# Side-chain replacements in a minibinder against a bacterial DUF559 protein

A helical surface that mixes nonpolar patches with charges of both signs poses a double problem: a binder must cover the former while finding partners for the latter. Such a site, on a bacterial DUF559 domain-containing protein, was the target of a 65-residue minibinder. All structures and binding effects described here were computed rather than measured.

Target sequence: MRKTKNYFALPFNPELKQRARKLRQAGNLSEVLLWNQIKKKQLLGLDFDRQKIIGNYIVDFYCAELKVALEIDGESHINKAEYDARRDAYLKSLGLTVIHVTDEDVKRNLAGVMVWLEGHVALKK

Starting binder: QDEDDDEQARKFRRMVEHSGLTAEELRAMIEVLRRRLRKGSEDSPAFLRRLIRIAEEGLARVLAQ

Backbone model:
Amino acid sequence: MRKTKNYFALPFNPELKQRARKLRQAGNLSEVLLWNQIKKKQLLGLDFDRQKIIGNYIVDFYCAELKVALEIDGESHINKAEYDARRDAYLKSLGLTVIHVTDEDVKRNLAGVMVWLEGHVALKK
Amino acid sequence: QDEDDDEQARKFRRMVEHSGLTAEELRAMIEVLRRRLRKGSEDSPAFLRRLIRIAEEGLARVLAQ
Repeated sequence: MRKTKNYFALPFNPELKQRARKLRQAGNLSEVLLWNQIKKKQLLGLDFDRQKIIGNYIVDFYCAELKVALEIDGESHINKAEYDARRDAYLKSLGLTVIHVTDEDVKRNLAGVMVWLEGHVALKK
Repeated sequence: QDEDDDEQARKFRRMVEHSGLTAEELRAMIEVLRRRLRKGSEDSPAFLRRLIRIAEEGLARVLAQ
């Protein structure tokens, strides 16, 4: 049975994201690289939404079927640590599992990231 | 071909050595690569075996700690 989509959905407009992509910083690059690998159910046949609004947060990628959020972590400065902790706690309180990959690994070894994701326990039914 | 595989193997080794992967994660990655080897993939069997060796070396290092 297919679940109702979501709390707090935002419409995704790939044309707007395409327009901004050419001007984006390196962090946006890793999001594009990873999206190209998981879009169209390429990862284990799972359907991911991009830039999903959940509560007051926007998660990078979300699989509603498994309740998994997939986040790309940048090497941001310290003030982000408390925000990230509150964000993770909130998402987990909704029953989500949060998978983190680093921006560096996505940019430097995307193939290895995909091998790691394919074997991840949270992505198995 | 061989040059691209060498670059990809070096990148994979860097991830295995620098990303703090647990033994459990490395075992899962090895199983993924072994499954690709069994089912066939666009990557050559020789290349897949190189990646498996790299991951197995990483696993041995983690287990020795």

Residues numbered above 100 belong to the target, and all replacements were in the binder. Initially, binder helices 1 and 2 lay across Gly112, Val115 and Trp116, flanked by Arg108 and Asn109 on one side and Glu118 on the other. Each round began from the best design so far, called the parent.

Round 1. The replacements were Phe12 to Ser and Arg14 to Lys in helix 1, and Arg36 to Lys in helix 2. Phe12 had covered Gly112, Arg14 lay near the like-charged Arg108, and Arg36 formed a salt bridge with Glu118. The changes seemed to hurt predicted binding greatly. No reliable complex emerged; loss of the aromatic cover over glycine was one possible cause.

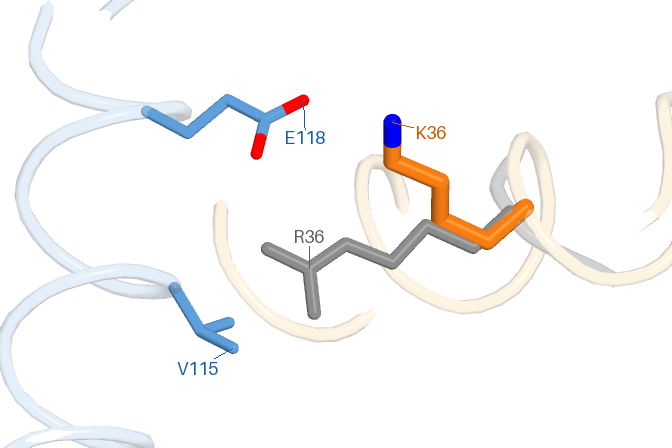
Arg36 to Lys, overlaid on the parent's pose near Val115 and Glu118, with the old side chain gray, the new one orange and target residues blue. Only one of the repeated predictions is pictured each time, with dashes for its possible hydrogen bonds; a bond that most other predictions lack is treated as absent in the text.

Round 2. Met15 to Thr altered a helix 1 residue resting against Asn109, Gly112 and Trp116, and Leu33 to Phe altered a helix 2 contact with Val115. With both in place, the modelled target was engaged far worse than by the parent. The binder's placement was uncertain. Threonine may have been too short, or phenylalanine too bulky.

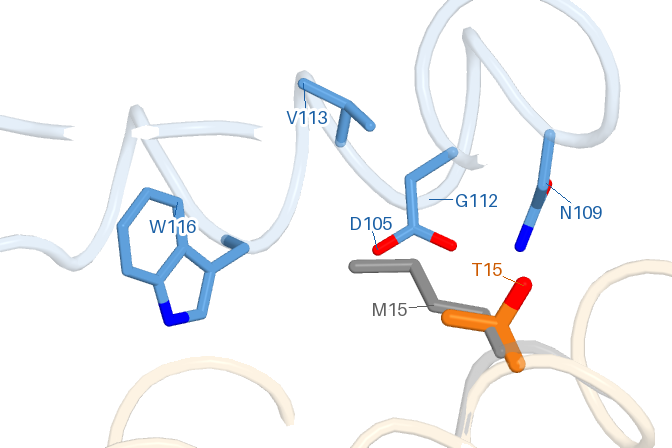
Met15 to Thr, overlaid on the parent's pose near Asn109, Gly112 and Trp116.

Round 3. Arg14 to Asp, Leu21 to Asp and Leu33 to Asn were combined. Arg14 had neighbored Arg108, loop residue Leu21 grazed Trp116, and Leu33 leaned on Val115. The set was predicted to be highly unfavorable for binding. No dependable arrangement was found, suggesting that losing two nonpolar side chains outweighed any relief of charge repulsion.

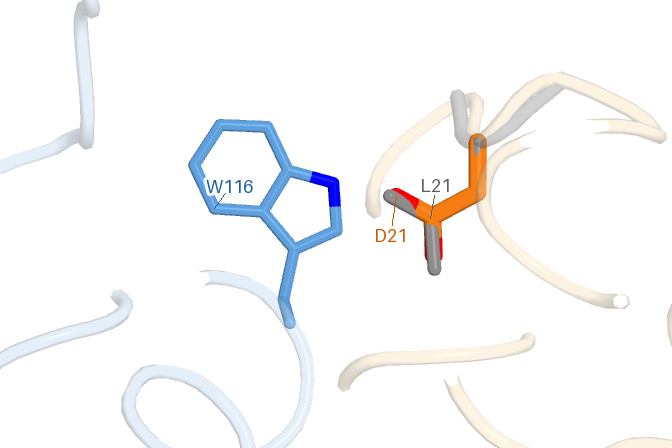
Leu21 to Asp, overlaid on the parent's pose beside Trp116.

Round 4. Met15 to Tyr came with Glu25 to Leu and Glu42 to Gly. Met15 and helix 2 residue Glu25 had both touched Trp116, the latter with a hydrogen bond, while loop residue Glu42 had no lasting contact. Per the model, binding moved sharply downward from the parent. The new contacts could not be established, although a rigid ring may have fitted poorly where flexible methionine had sat.

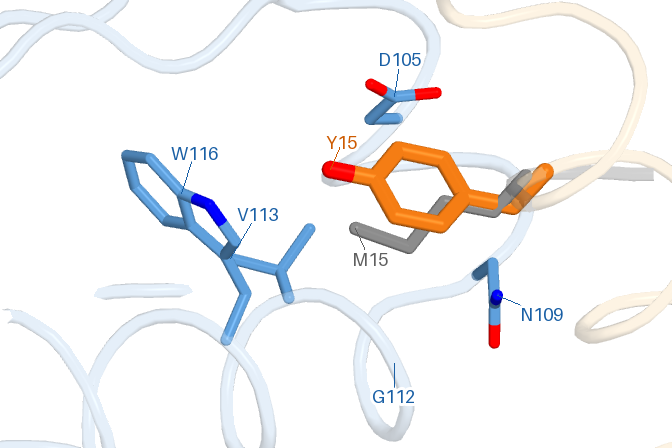
Met15 to Tyr, overlaid on the parent's pose near Asn109, Gly112 and Trp116.

Round 5. The replacements were Lys11 to Glu, Met29 to Arg and Leu33 to Val. Lys11, in helix 1, had contacted Asn109; in helix 2, Met29 covered Val115 and Trp116, and Leu33 met Val115. The changes seemed to hurt computed binding severely. The binding mode was unresolved, and placing a charge on the nonpolar patch was a plausible liability.

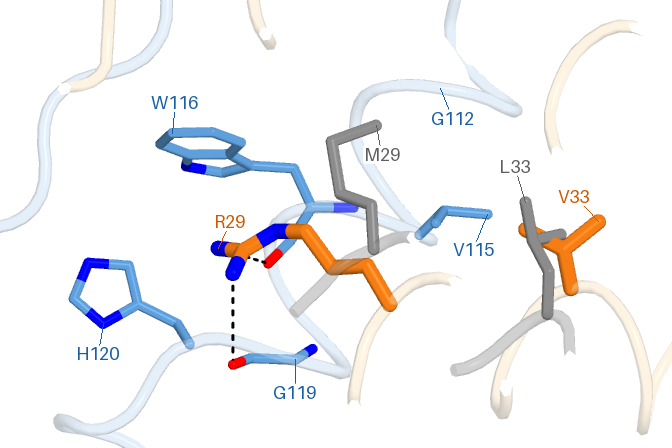
Met29 to Arg and Leu33 to Val, with Gly112, Val115 and Trp116.

Round 6. Lys11 to Arg was paired with Arg53 to Ala. Lys11 had lain against Asn109 with a backbone hydrogen bond, whereas Arg53, in helix 3, had no regular target partner. With the pair in place, the target was predicted to be engaged better, and this design became the parent. Arg11 kept the Asn109 contacts, packed against Arg108 and hydrogen-bonded to its backbone. These additions probably outweighed the nearby like charge, though an indirect contribution from Ala53 remained possible.

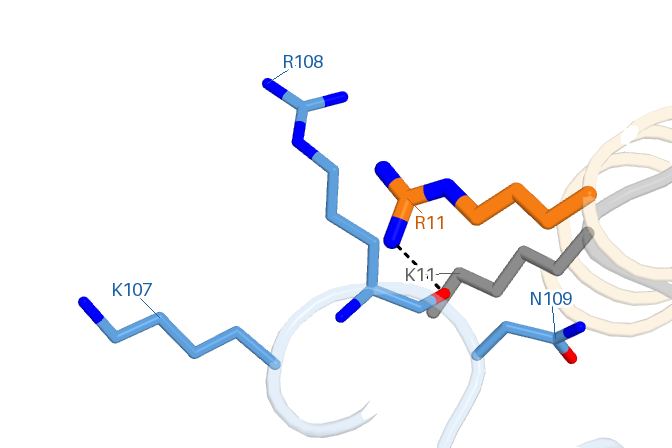
Lys11 to Arg, with Lys107, Arg108 and Asn109.

Round 7. His18 to Gln, Glu25 to Leu and Arg49 to Glu changed one position in each helix. Only Glu25 had held a consistent contact, its hydrogen bond to Trp116. The combination was strongly unfavorable for predicted binding. It yielded no trustworthy complex; as in round 4, leucine's inability to form side-chain hydrogen bonds may have mattered.

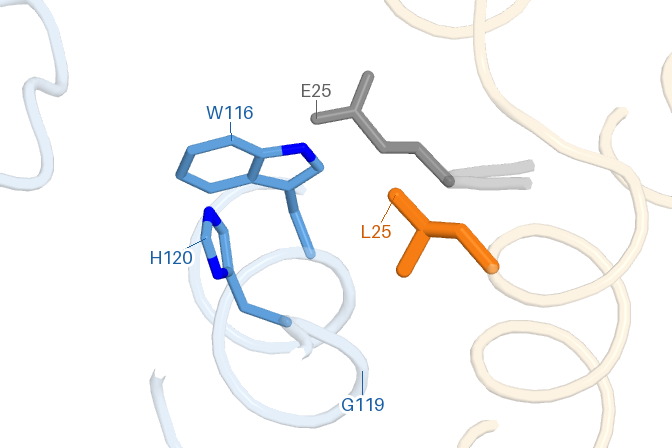
Glu25 to Leu, with Trp116, Gly119 and His120.

Round 8. Arg11 to Leu, Ser19 to Gly and Glu25 to Tyr were made together. Arg11 had engaged Arg108 and Asn109, Ser19 in helix 1 brushed Asp105, and Glu25 bonded to Trp116. Per the model, binding fell far below that of the parent. The geometry was uncertain, perhaps because two polar contact points were disturbed at once.

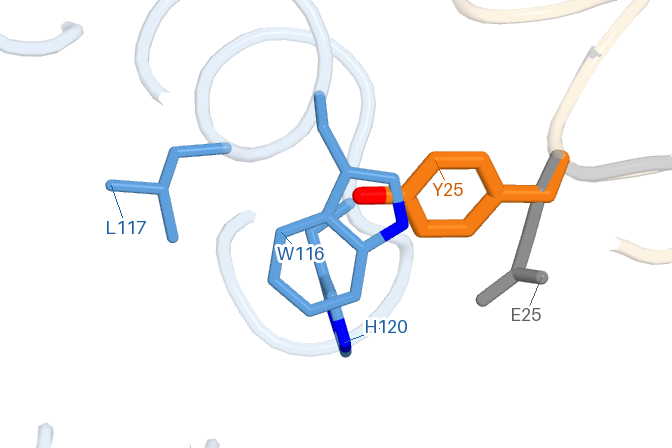
Glu25 to Tyr, overlaid on the parent's pose near Trp116, Leu117 and His120.

Round 9. Arg11 to Pro, Phe12 to Leu and Ala28 to Glu affected, respectively, the contacts with Arg108 and Asn109, the cover over Gly112, and helix 2's approach to Gly119. The changes seemed to hurt modelled binding badly. No convincing placement resulted. Proline, which lacks a backbone amide hydrogen, may have distorted helix 1.

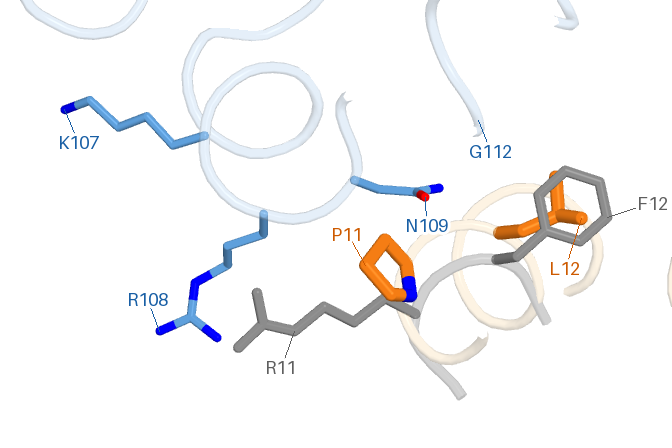
Arg11 to Pro and Phe12 to Leu, overlaid on the parent's pose near Arg108, Asn109 and Gly112.

Round 10. Two loop replacements, Glu3 to Ala and Leu21 to Pro, accompanied Ala28 to Asn. Glu3 had lacked a stable contact, Leu21 grazed Trp116, and Ala28 sat against Gly119. With these in place, the modelled target was engaged better than by the parent, and all three were kept. Asn28 added a hydrogen bond to the Gly119 backbone, which glycine leaves accessible. Elsewhere, Arg11 gained salt bridges with Glu104 and Asp105 and Phe12 reached Val115, while Glu25 lost its bond to Trp116. The benefit may therefore have come from a wider resettling of the interface.

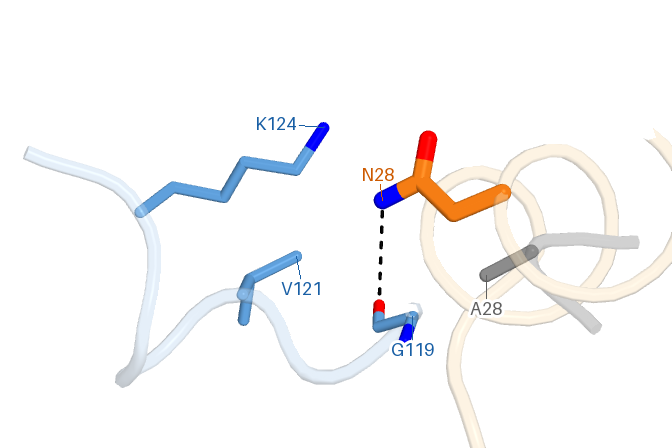
Ala28 to Asn, with Gly119, Val121 and Lys124.

Round 11. Arg11 to Tyr was combined with Glu25 to Asp. Arg11 had bridged Glu104 and Asp105, and Glu25 by now hydrogen-bonded to His120 and the Val121 backbone. The pair was unfavorable for predicted binding. Tyr11 lay against Glu104, Arg108 and Asn109 without salt bridges, and Asp25 only skimmed Trp116 and Val121. Phe12 also lost Val115, and Met15 lost Val113. Lost charge and shorter reach were both likely factors.

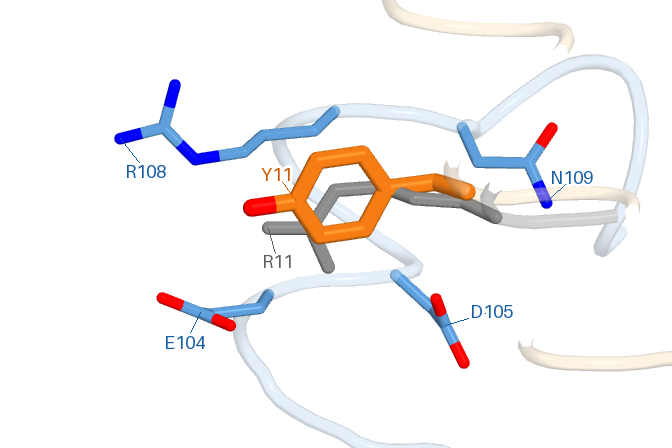
Arg11 to Tyr, with Glu104, Asp105, Arg108 and Asn109.

Round 12. The replacements were Asp4 to Tyr, Glu7 to Arg and Asn28 to Ala. Loop residue Asp4 had no persistent partner, Glu7 in helix 1 formed a salt bridge with Arg108, and Asn28 bonded to Gly119. Per the model, binding moved steeply downward, and no reliable complex remained. Because earlier parents had tolerated Ala28, charge reversal beside Arg108 was the stronger suspect.

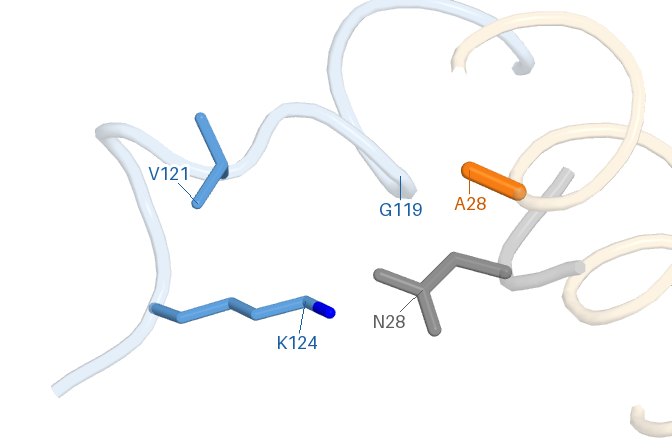
Asn28 to Ala, with Gly119, Val121 and Lys124.

Round 13. Arg11 to Tyr was paired with Glu25 to Arg, changing the partner of Glu104 and Asp105 and that of His120 and Val121. The changes seemed to hurt predicted binding. Tyr11 hydrogen-bonded to Glu104, Arg25 bonded to His120 and the Trp116 backbone, and Glu7 gained packing against Arg108. These contacts apparently did not make up for those lost, including both Arg11 salt bridges.

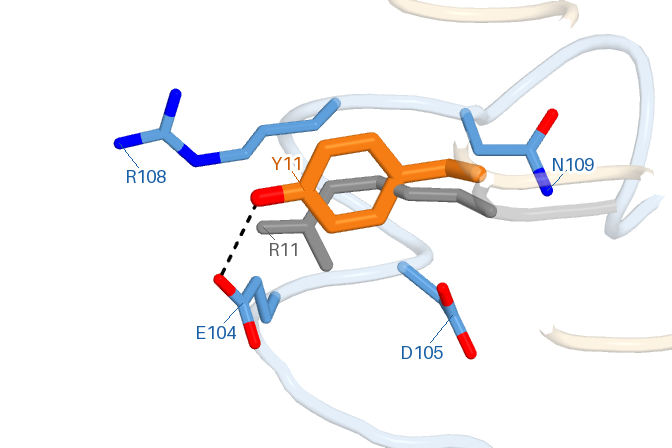
Arg11 to Tyr, beside Glu104, Asp105, Arg108 and Asn109.

Round 14. Gln8 to Asp altered a helix 1 residue resting on Asn109, and Thr22 to Met altered a loop residue just reaching Val121. With both in place, the target was predicted to be engaged far worse than by the parent. Asp8 only brushed Arg108 and Asn109, Met22 held no contact, and Arg11 lost its bridge to Asp105. The shorter, acidic aspartate may have unsettled this polar cluster.

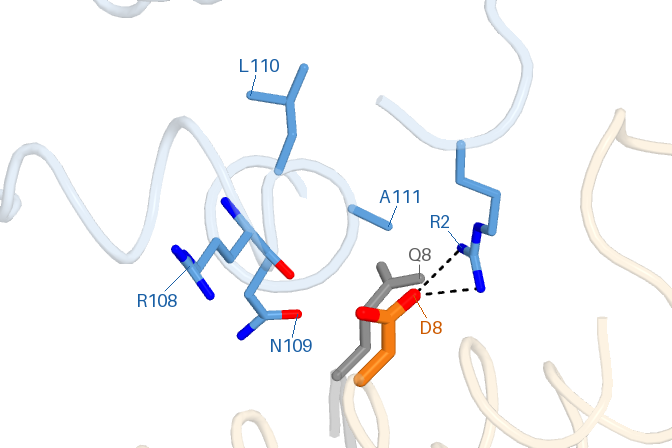
Gln8 to Asp, with Arg108, Asn109, Leu110 and Ala111.

Round 15. Asp2 to Pro, His18 to Thr and Asp43 to Glu were combined. The first two positions had lacked steady contacts, and loop residue Asp43 scarcely reached Ala111. The set was favorable for computed binding and was carried forward. Glu43 settled against Ala111, Pro2 lightly touched Lys107 and Arg108, and Thr18 found no partner. Glutamate's extra methylene may have helped, but these small differences did not clearly explain the gain.

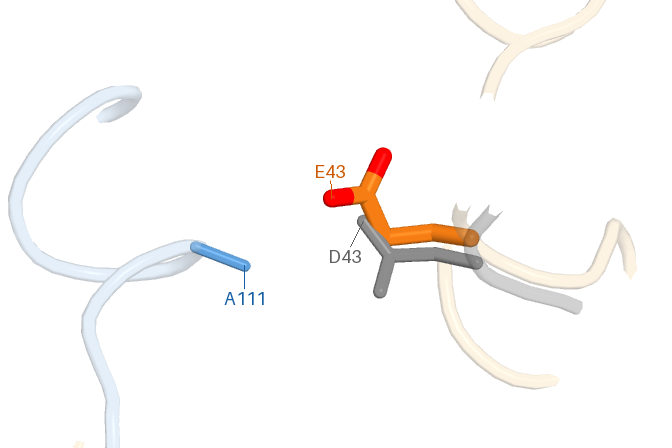
Asp43 to Glu, with Ala111.

Round 16. The replacements were Met29 to Ser, Glu43 to Asp and Phe47 to Ile. Met29 had covered Val115 and Trp116, Glu43 rested on Ala111, and Phe47 in helix 3 grazed it. Per the model, binding dropped far below the parent's. Ser29 and Asp43 kept only marginal contacts, Ile47 had none, and Glu25 left Gly119. New packing of Arg11 on Glu104 and Val32 on Val115 apparently could not offset these losses.

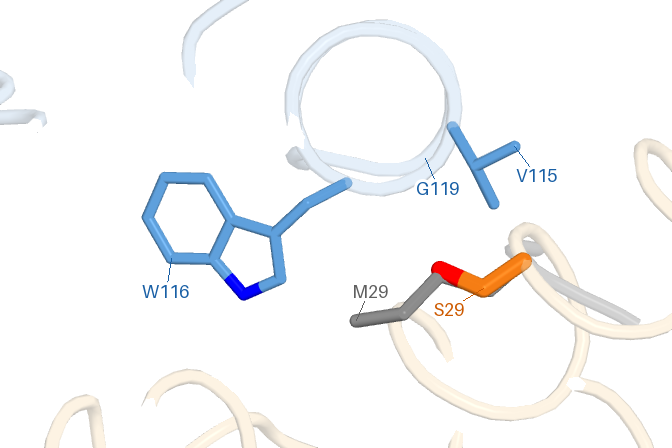
Met29 to Ser, with Val115, Trp116 and Gly119.

Round 17. Glu7 to Gln, Glu25 to Gln and Met29 to Ile were made together. Glu7 had paired with Arg108, Glu25 bonded to His120 and Val121, and Met29 spanned Val115 and Trp116. The changes seemed to hurt modelled binding. Gln7 traded the salt bridge for a hydrogen bond, Gln25 packed without hydrogen bonds, and Ile29 retained only Trp116. Pro21 gained contact with Trp116, but Ser19 lost a hydrogen bond to it. Several modest losses probably added up.

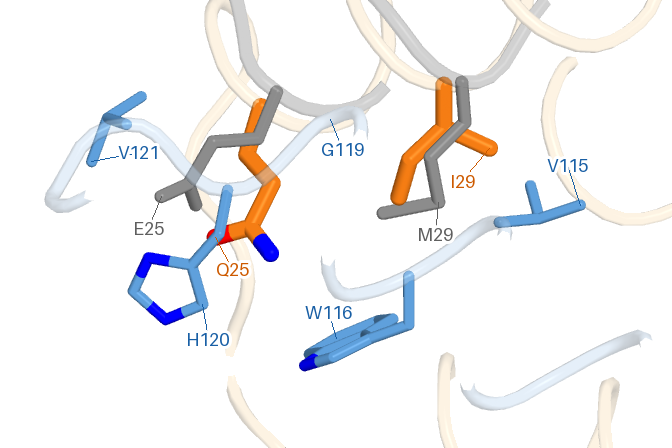
Glu25 to Gln and Met29 to Ile, with Val115, Trp116, His120 and Val121.

The best design came from round 15 and was predicted to bind far better than the start, with a confidently modelled interface. It carried Asp2 to Pro, Glu3 to Ala, Lys11 to Arg, His18 to Thr, Leu21 to Pro, Ala28 to Asn, Asp43 to Glu and Arg53 to Ala.

Final binder: QPADDDEQARRFRRMVETSGPTAEELRNMIEVLRRRLRKGSEESPAFLRRLIAIAEEGLARVLAQ

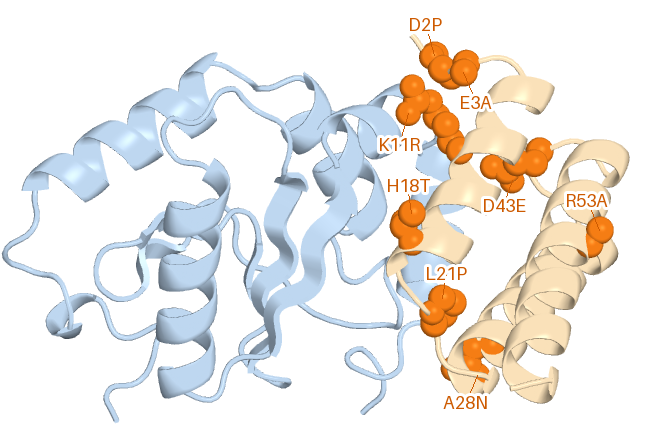
The final complex, with the target pale blue, the binder pale orange and side chains that differ from the start as orange spheres.

Because no replacement was tested alone, the target's preferences at individual positions remained inferences. At the center, the predictions favored substantial nonpolar side chains: Phe12 over Gly112 and Val115, Met15 against Val113 and Trp116, Met29 across Val115 and Trp116, and Leu33 on Val115. Around them, they favored complementary charges, with Arg11 facing Glu104 and Asp105, Glu7 facing Arg108, and Arg35 and Arg36 facing Glu118. Polar residues of sufficient reach lined the rim: Gln8 at Asn109, Glu25 at His120 and Val121, Asn28 at the Gly119 backbone, and Glu43 at Ala111. The predictions disfavored designs that shrank the central side chains, made them polar or introduced rings at positions 15 or 33, as well as those that removed the positive charge at 11, replaced glutamate at 7 or 25, or put aspartate at 8.